The target is LexA repressor 1, or possibly one domain of it.

Target sequence: MKLNEKIRNLRENLKLSQEELAVKVGYKDRTSIAKIEAGKIDPPRSKLIKIANALQVTPVELLGYSSEDNTKNYSRVLMRAQDELSPDDFEQIENMAKYFLDKKSKESK

Starting nanobody, numbered sequentially along the chain: EVQLVESGGGLVQPGGSLRLSCAASGYPFSLLTMGWYRQAPGKGREFVAAILPADITAYADSVKGRFTISRDNSKNTVYLQMNSLRAEDTAVYYCAALKEGPKLSLYWGQGTQVTVSS

Here is the predicted structure of the unmutated complex.
Amino acid sequence: MKLNEKIRNLRENLKLSQEELAVKVGYKDRTSIAKIEAGKIDPPRSKLIKIANALQVTPVELLGYSSEDNTKNYSRVLMRAQDELSPDDFEQIENMAKYFLDKKSKESK
Amino acid sequence: EVQLVESGGGLVQPGGSLRLSCAASGYPFSLLTMGWYRQAPGKGREFVAAILPADITAYADSVKGRFTISRDNSKNTVYLQMNSLRAEDTAVYYCAALKEGPKLSLYWGQGTQVTVSS
Repeated sequence: MKLNEKIRNLRENLKLSQEELAVKVGYKDRTSIAKIEAGKIDPPRSKLIKIANALQVTPVELLGYSSEDNTKNYSRVLMRAQDELSPDDFEQIENMAKYFLDKKSKESK
Repeated sequence: EVQLVESGGGLVQPGGSLRLSCAASGYPFSLLTMGWYRQAPGKGREFVAAILPADITAYADSVKGRFTISRDNSKNTVYLQMNSLRAEDTAVYYCAALKEGPKLSLYWGQGTQVTVSS
């Protein structure tokens, strides 16, 4: 799931309007939240932290990383890379991902 | 965008140690996946090690147990501690950063030479 889609889903799960989220993170109105959720702009660095806090997650969790499921973390990165990176860059991410996908969590096997 | 500057390469004897550094700027460092790749003369680029957000690490089999990747978020820097170096570790080492924004972006440093020789 892309960052902008995750922001929208978390906001909706919390029953927050775009205006309410905007106020919580220090925007004047919902316009910047709407653009962020549509993928039209990246949140500024400082606002990304505030967005995560307002959505009751850490910035790392907002990116979709889980300490409990390394296979899910790596598979998600790999699927995005296949769609979004050049063939040469995807090859490098694929080479990285195989070492994470082959690595078992401390609680499995 | 993200800019990467490697340092710490050099000449070292077999069995020696070296620590590479890569400073990153242009994005919150704790949200980057940082990695090291290497390329020996006449060979393709090879994955060495990576550290994801939440400090999840992995290593290529050829370096596991000898190399350690770490990061210092206060210095925006990733490190590769290389111990028990061998001649086959001789390569240009490249820092890489994966930015997971609305678009995925992969950034590369210019490389630093590591030479393991008697």

No binding has been measured here: the structures, the contacts and every effect on binding are computed predictions.

### Variant 1: L106M

The first change, L106M, swaps one hydrophobic side chain in CDR3 for another, and the variant is predicted to bind about as well as the starting design, which is the first baseline. The binder's Leu106 lies against Asp89 and Ile93 of the target, and Met106 keeps both contacts. Methionine is similar in size to leucine and also nonpolar, which probably explains why so little changes. The baseline stays as it was.

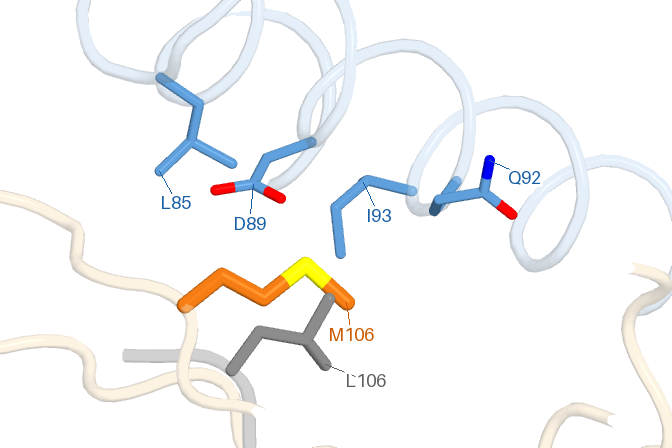
Close-up of L106M, with the old side chain in gray, the new one in orange and the target's Leu85, Asp89, Gln92 and Ile93 in blue. In every panel, a dashed line is a polar contact in that particular model; the description keeps to bonds found in a majority of the models.

### Variant 2: L106V

With L106V at the same CDR3 position, predicted affinity is again essentially unchanged. Val106 still touches the target's Asp89 and Ile93 and also reaches Leu85. Elsewhere, the binder's Leu31 loses its contact with the target's Leu48, and Ala60 loses Tyr99. Valine is smaller than leucine but just as nonpolar, so this spot seems to accept hydrophobic side chains of somewhat different shapes. The starting design remains the baseline.

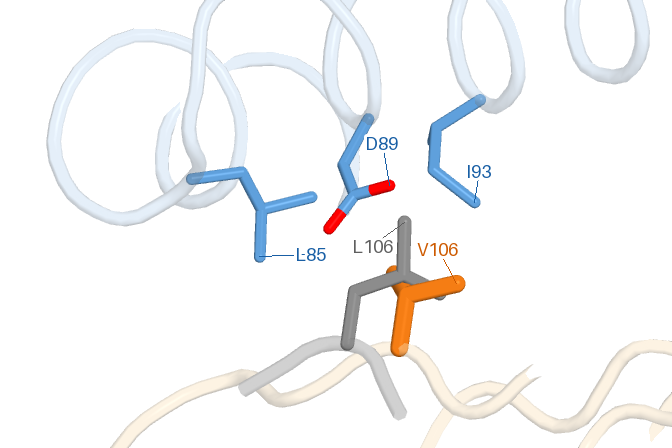
Close-up of L106V beside the target's Leu85, Asp89 and Ile93.

### Variant 3: G26R, Y27I and A58I

This variant combines three changes, G26R and Y27I in CDR1 and A58I in CDR2, and is predicted to bind about as well as the baseline. In the baseline, the backbone of the binder's Gly26 hydrogen-bonds to the target's Arg45, and Tyr27 only grazes Arg45 and Leu48. Neither Arg26 nor Ile27 holds a steady contact with the target. Ile58 still rests against Tyr99 and Phe100, as Ala58 did. The binder's Asp61 gains a contact with Tyr99, while Ala50 loses Phe100. An arginine beside the target's own Arg45 brings like charges together, which may be why the contact at position 26 disappears. Because the changes were made together, their separate effects are unknown, and none is carried forward.

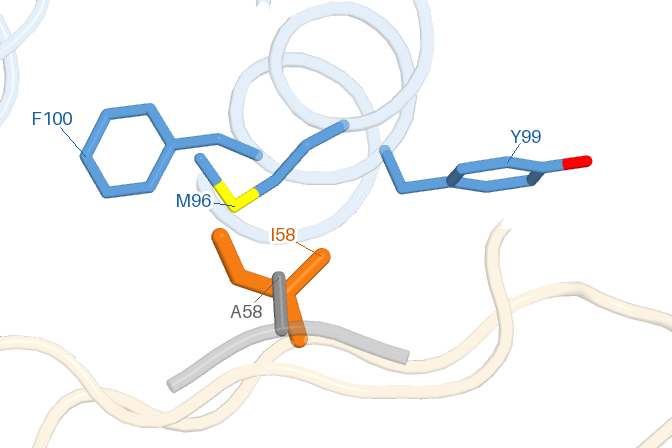
Close-up of A58I, one of the three changes, with the target's Met96, Tyr99 and Phe100.

### Variant 4: P28A

P28A shortens a CDR1 side chain at the edge of the interface, and the modelled binding stays level with the baseline. Pro28 sits against the target's Arg45, and Ala28 does the same. Both residues are small and uncharged, so the similar result is unsurprising. Pro28 is kept.

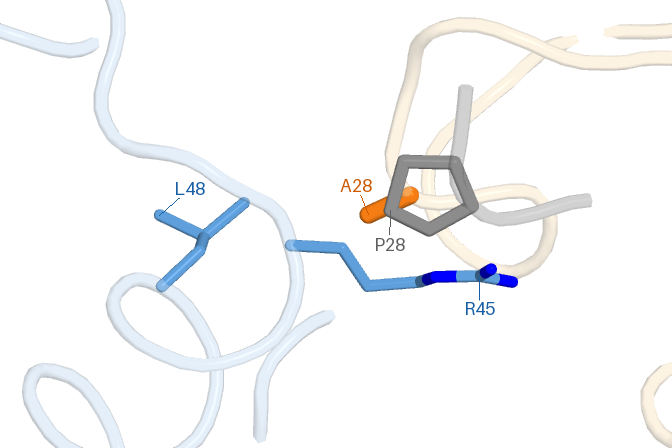
Close-up of P28A near the target's Arg45 and Leu48.

### Variant 5: K103I

In CDR3, K103I replaces a positive charge with a hydrophobic side chain, yet no real difference in affinity is predicted. Lys103 has only light contact with the target's Arg80 and Glu84, one positively and one negatively charged, and Ile103 touches the same pair just as lightly. The binder's Ile56 also gains a contact with the target's Asn70. A side chain this loosely engaged probably contributes little, whether charged or not. The baseline keeps Lys103.

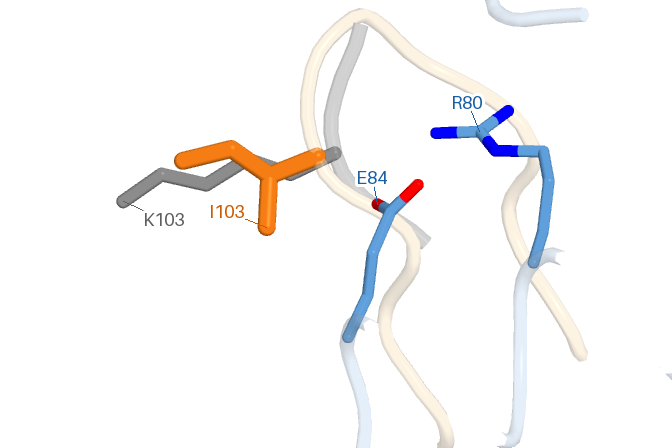
Close-up of K103I beside the target's Arg80 and Glu84.

### Variant 6: P102R

P102R puts a long, positively charged side chain in CDR3, and the variant is expected to bind about as well as the baseline. Pro102 touches the target's Asp42, and its backbone hydrogen-bonds to Arg80. Arg102 loses the first contact but keeps the second, which does not depend directly on the side chain.

The binder also shifts on the target. Its Pro28 now meets Leu10, and Leu31 meets Val57 and Glu61 but leaves Leu48, while Ala60 loses Tyr99. These gains and losses may roughly offset one another. Pro102 stays in the baseline.

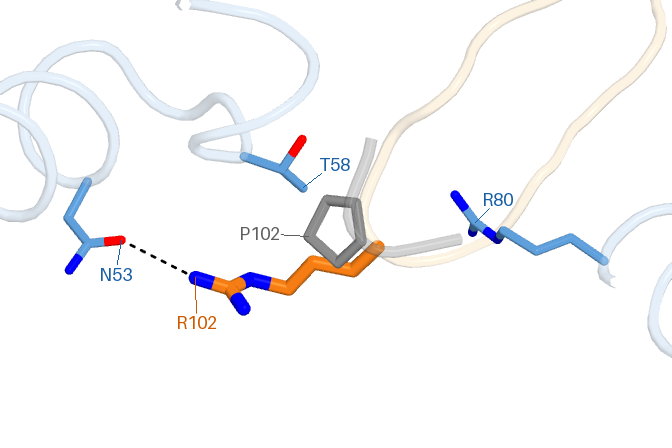
Close-up of P102R, with the old binder laid onto the new pose and the target's Asn53, Thr58 and Arg80 shown.

### Variant 7: L52I

L52I, in CDR2, exchanges leucine for its isomer, and predicted affinity increases. Leu52 lies against the target's Tyr65, Tyr74 and Phe100, a cluster of aromatic residues, and Ile52 touches exactly the same three. The contacts therefore don't explain the gain. A different fit of the branched side chain is possible, but nothing listed confirms it. Ile52 is carried forward, and the design containing it becomes the baseline.

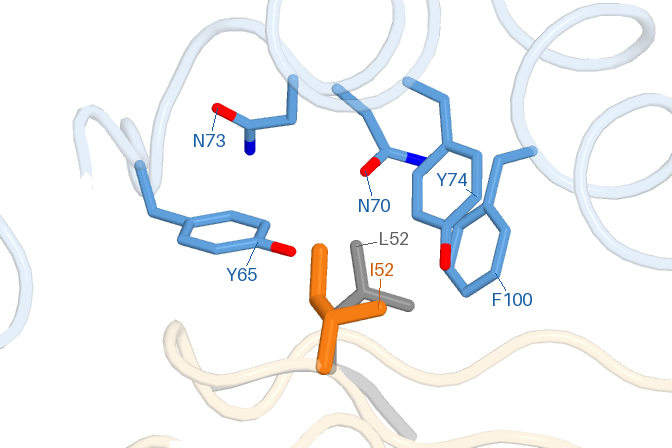
Close-up of L52I among the target's Tyr65, Asn70, Asn73, Tyr74 and Phe100.

### Variant 8: Y27H, A58S and E100L

Three changes are made together on the Ile52 baseline: Y27H in CDR1, A58S in CDR2 and E100L in CDR3. The variant is predicted to bind far worse, and the model no longer places it reliably on the target.

In the baseline, Tyr27 only brushes the target's Leu3, and Ala58 sits against Tyr99 and Phe100. Glu100 does more, with a hydrogen bond to Tyr65 and a salt bridge to Arg76. Leucine has neither the charge nor the polar group for those two interactions, so E100L is a plausible contributor to the loss. The combination does not prove it, however, and the other two changes cannot be cleared. All three are dropped.

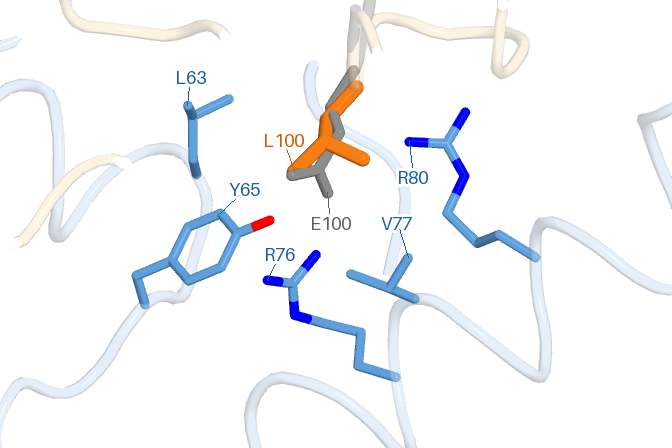
Close-up of E100L, laid onto the earlier design's pose, with the target's Leu63, Tyr65, Arg76, Val77 and Arg80.

### Variant 9: T57A

T57A removes a hydroxyl group from CDR2, and the variant is predicted to bind no better or worse than the baseline to any meaningful degree. Thr57 has slight contact with the target's Phe100, and so does Ala57. Farther away, the salt bridge between the binder's Lys99 and the target's Asp42 is lost, apparently at little cost. With so little side-chain contact at position 57, a small trim would be expected to matter little. Thr57 remains.

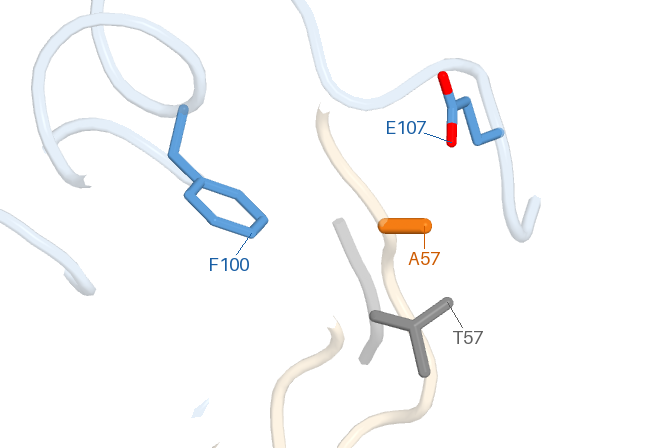
Close-up of T57A with the target's Phe100 and Glu107.

### Variant 10: L31E

L31E places a negative charge in CDR1, and predicted affinity decreases. Leu31 lies against the target's Leu48, Pro59 and Leu63, all nonpolar, whereas Glu31 finds no steady partner on the target.

The binder's pose shifts as well. Its Pro28 leaves Arg45, Thr33 loses a hydrogen bond to Tyr65, and Ile52 loses its contact with Tyr65. The likely reason is that a charged side chain is poorly suited to a greasy surface. The baseline keeps Leu31.

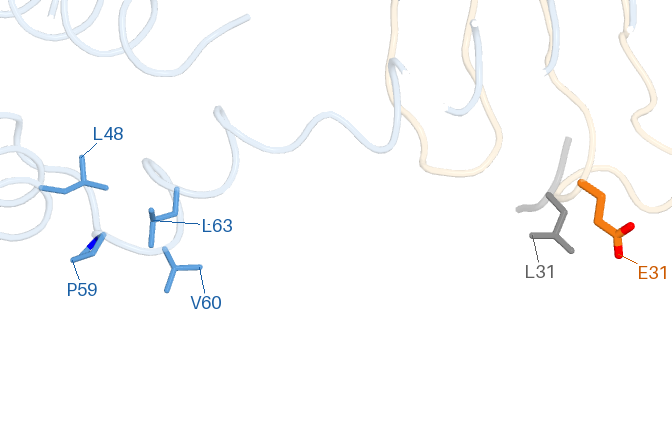
Close-up of L31E facing the target's Leu48, Pro59, Val60 and Leu63.

### Variant 11: P28Y, L31Y and I56L

P28Y and L31Y in CDR1 are combined with I56L in CDR2, and the resulting variant is modelled as binding about equally well. Pro28 touches the target's Arg45, while Tyr28 turns to Asp42 and Pro43. Tyr31 keeps all three of Leu31's contacts, with Leu48, Pro59 and Leu63. Ile56 sits against Ser67, Asn70 and Phe100, but Leu56 meets them only loosely.

Tyrosine is large and aromatic, which probably lets it cover the nonpolar patch that glutamate could not. Still, the result belongs to the trio, and opposing effects could be hidden within it. The baseline is unchanged.

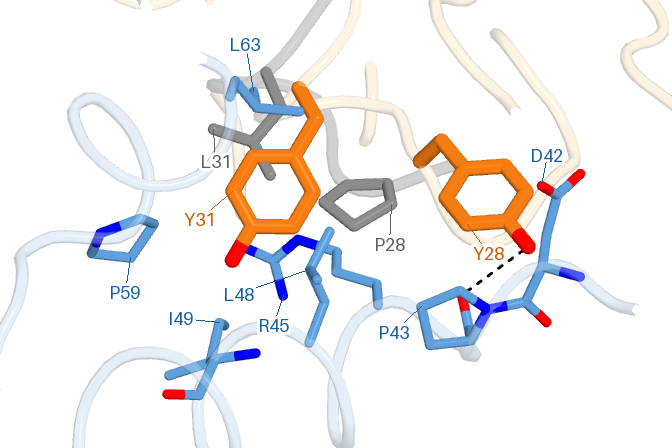
Close-up of L31Y and P28Y with the target's Asp42, Pro43, Arg45, Leu48, Ile49, Pro59 and Leu63.

### Variant 12: A50L

A50L enlarges a small CDR2 side chain, and the variant is predicted to bind far worse, with no dependable placement on the target. Ala50 rests against the target's Met96 and Phe100. Leucine is also hydrophobic, so polarity is unlikely to be the problem. Its greater bulk is the more probable cause, as there may be no room for it. Ala50 stays.

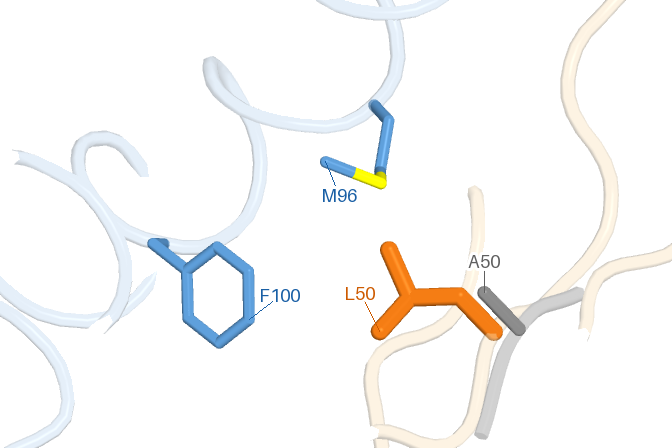
Close-up of A50L against the target's Met96 and Phe100.

### Variant 13: P53A

With P53A, also in CDR2, the variant is predicted to bind worse than the baseline. Pro53 touches the target's Val60, Leu63 and Tyr65. Ala53 touches only Glu61, and the pose moves. The binder's Leu31 loses Leu48, Thr33 loses its hydrogen bond to Tyr65, and Ala60 loses Tyr99. Alanine offers less nonpolar surface than proline, which may weaken the hold on this part of the target. Pro53 is retained.

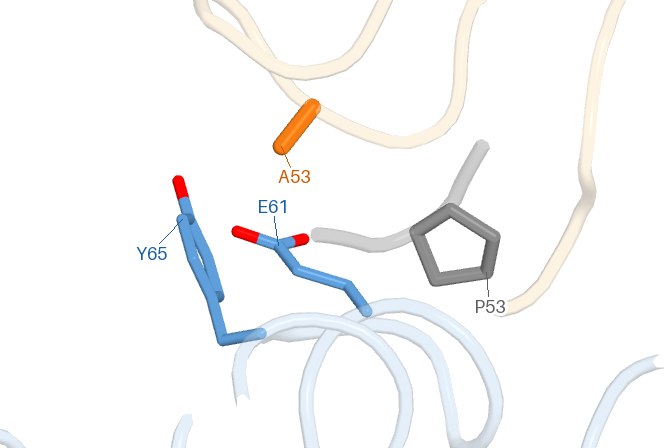
Close-up of P53A, with the old binder laid onto the new pose and the target's Glu61 and Tyr65 shown.

### Variant 14: A50G

A50G returns to position 50 and removes the side chain's only carbon, leaving predicted affinity about where it was. Gly50 loses Ala50's contact with the target's Met96 and has only a faint one with Phe100. Taken with A50L, this suggests that the position tolerates less bulk but not much more. The baseline still carries Ala50.

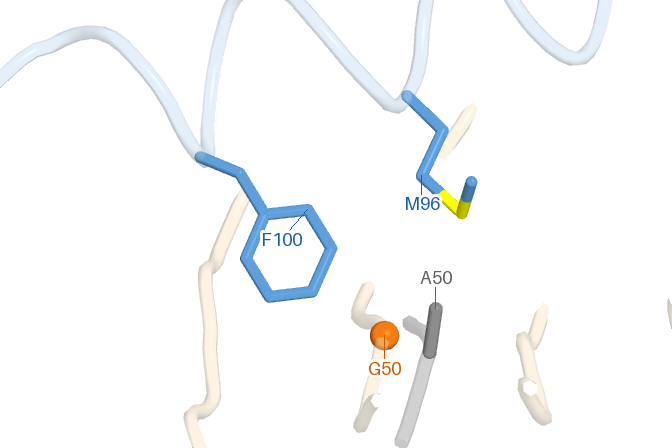
Close-up of A50G beside the target's Met96 and Phe100.

### Variant 15: I52D

I52D replaces the hydrophobic Ile52 with an acidic residue, and the variant is predicted to bind better. Ile52 lies against the target's Tyr65, Tyr74 and Phe100. Asp52 still touches Tyr65 and Phe100, and now hydrogen-bonds to Tyr74.

The pose shifts too. The binder's Tyr27 gains a hydrogen bond to Glu61, while Pro28 and Leu31 both move onto Leu10. In exchange, Pro28 leaves Arg45, and Leu31 leaves Leu48 and Pro59. The new polar contact with Tyr74 probably helps, though the shift makes its share hard to judge. Asp52 enters the baseline.

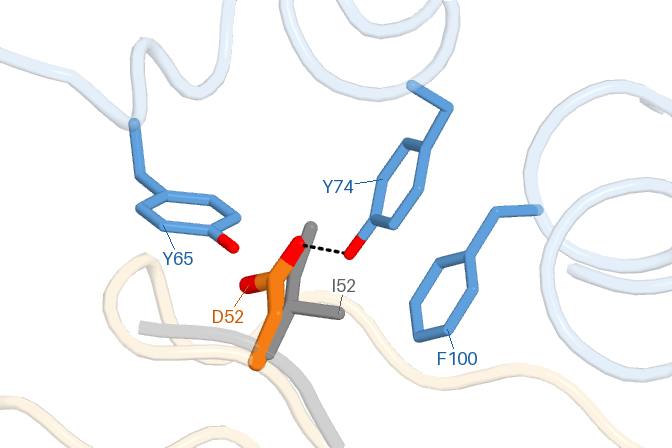
Close-up of I52D, with the old binder laid onto the new pose and the target's Tyr65, Tyr74 and Phe100 shown.

### Variant 16: I56S

I56S makes a CDR2 side chain smaller and more polar, with almost no effect on predicted affinity. Ile56 touches the target's Phe100, and Ser56 still does. The preserved contact fits the flat result, and position 56 does not appear to need a large hydrophobic group. Ile56 stays for now.

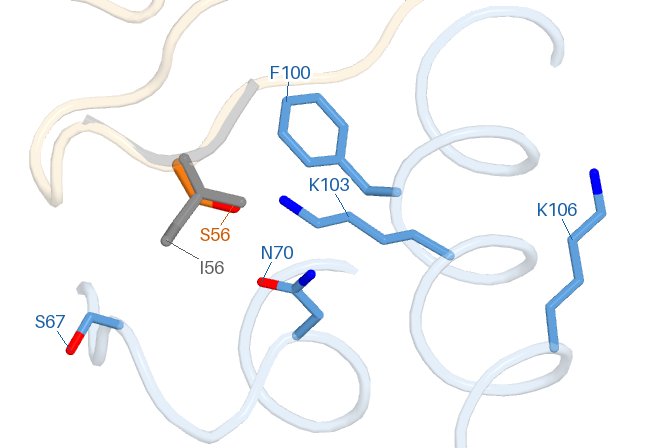
Close-up of I56S with the target's Ser67, Asn70, Phe100, Lys103 and Lys106.

### Variant 17: P28A

P28A is tried again, now on the baseline with Asp52, and again the variant is predicted to bind about the same. In this pose Pro28 rests against the target's Leu10, whereas Ala28 only skims Leu10 and Asn13. The binder's Leu31 gains a contact with Val57, which may make up for the looser fit. Pro28 remains in the baseline.

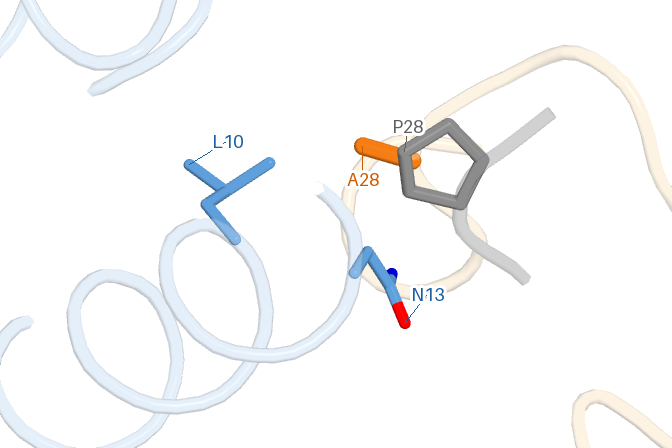
Close-up of P28A near the target's Leu10 and Asn13.

### Variant 18: Y27H, A54G and I56S

This variant joins Y27H in CDR1 to A54G and I56S in CDR2, and its predicted affinity increases. His27 keeps the hydrogen bond that Tyr27 made to the target's Glu61. Gly54 has only slight contact with Tyr65, where Ala54 touched both Tyr65 and Ser67. Ser56 sits lightly near Asn70 and Phe100. The binder's Glu100 gains a contact with Tyr65 but gives up its contact and salt bridge with Arg80.

I56S alone made little difference on this same baseline, so the gain probably needs Y27H, A54G or the combination. The contacts do not say which. All three changes are carried forward together.

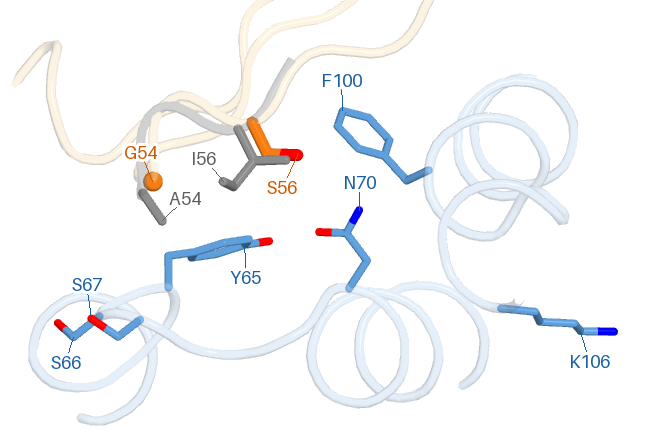
Close-up of I56S and A54G with the target's Tyr65, Ser66, Ser67, Asn70, Phe100 and Lys106.

### Variant 19: P28A

P28A appears once more, this time beside His27, Gly54 and Ser56, and the variant is predicted to bind better than the baseline. Ala28 itself has only light contact with the target's Leu10 and Val57.

The larger difference is at the neighboring His27. Its backbone now hydrogen-bonds to Asn13, its side chain hydrogen-bonds to the backbone of Leu55, and it rests against Leu14. It gives up the hydrogen bond to Glu61, and the binder's Glu100 loses its contact with Tyr65. The smaller alanine may let His27 settle into this new position, which would fit the neutral results for P28A when Tyr27 was present. Ala28 joins the baseline.

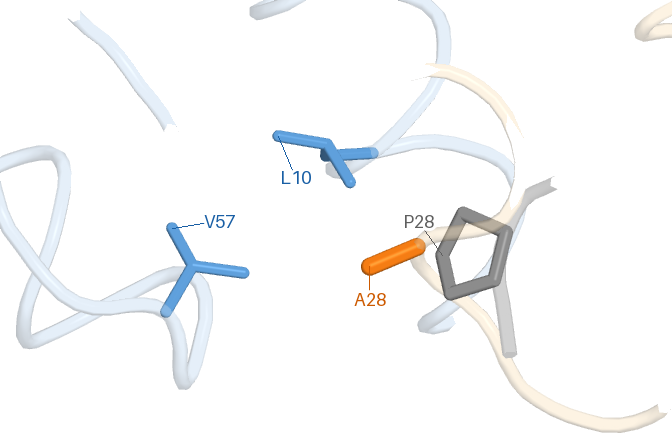
Close-up of P28A with the target's Leu10 and Val57.

### The final design

The last baseline is the best design overall and is predicted to bind far better than the starting nanobody. It carries five changes from the start: Y27H, P28A, L52D, A54G and I56S.

Final sequence: EVQLVESGGGLVQPGGSLRLSCAASGHAFSLLTMGWYRQAPGKGREFVAAIDPGDSTAYADSVKGRFTISRDNSKNTVYLQMNSLRAEDTAVYYCAALKEGPKLSLYWGQGTQVTVSS

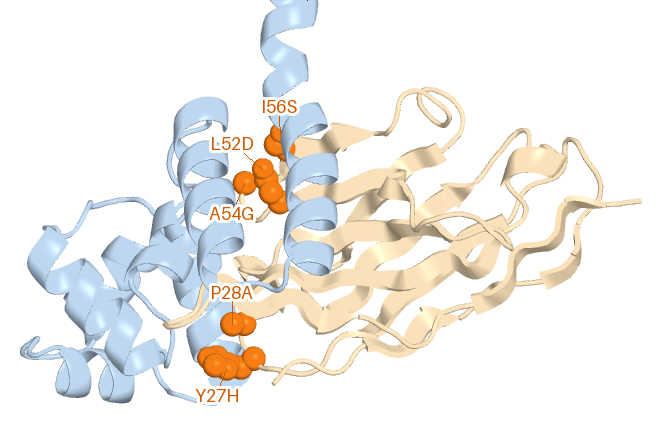
The whole final complex, with the target in pale blue, the binder in pale orange and the side chains that differ from the start as orange spheres.

### What this target wants from a binder

The predictions favor a nanobody that places CDR2 against the target's aromatic cluster, Tyr65, Tyr74 and Phe100. Position 52 is the clearest lever: isoleucine is predicted to improve on leucine, and aspartate on isoleucine, so a residue that can hydrogen-bond to Tyr74 while still touching its neighbors looks best. Position 50 should stay small, since alanine and glycine serve about equally and leucine is predicted to be very damaging. Proline is favored over alanine at position 53.

In CDR1, position 31 suits an uncharged side chain with nonpolar surface. Leucine works and tyrosine is tolerated, at least in combination, but glutamate should be avoided. Histidine at 27 with alanine at 28 is a promising pair, although histidine's own effect was never isolated and alanine helps only in that later setting.

In CDR3, position 106 accepts leucine, methionine or valine against Asp89 and Ile93. Glu100 is worth keeping for its predicted salt bridge to Arg76 and hydrogen bond to Tyr65, though its replacement was tested only alongside other changes. Positions 56, 57, 102 and 103 tolerate the substitutions tried, which leaves some freedom there. Leu104 and Trp108 also make extensive or polar contacts in the final model, but neither was varied, so their importance remains an inference.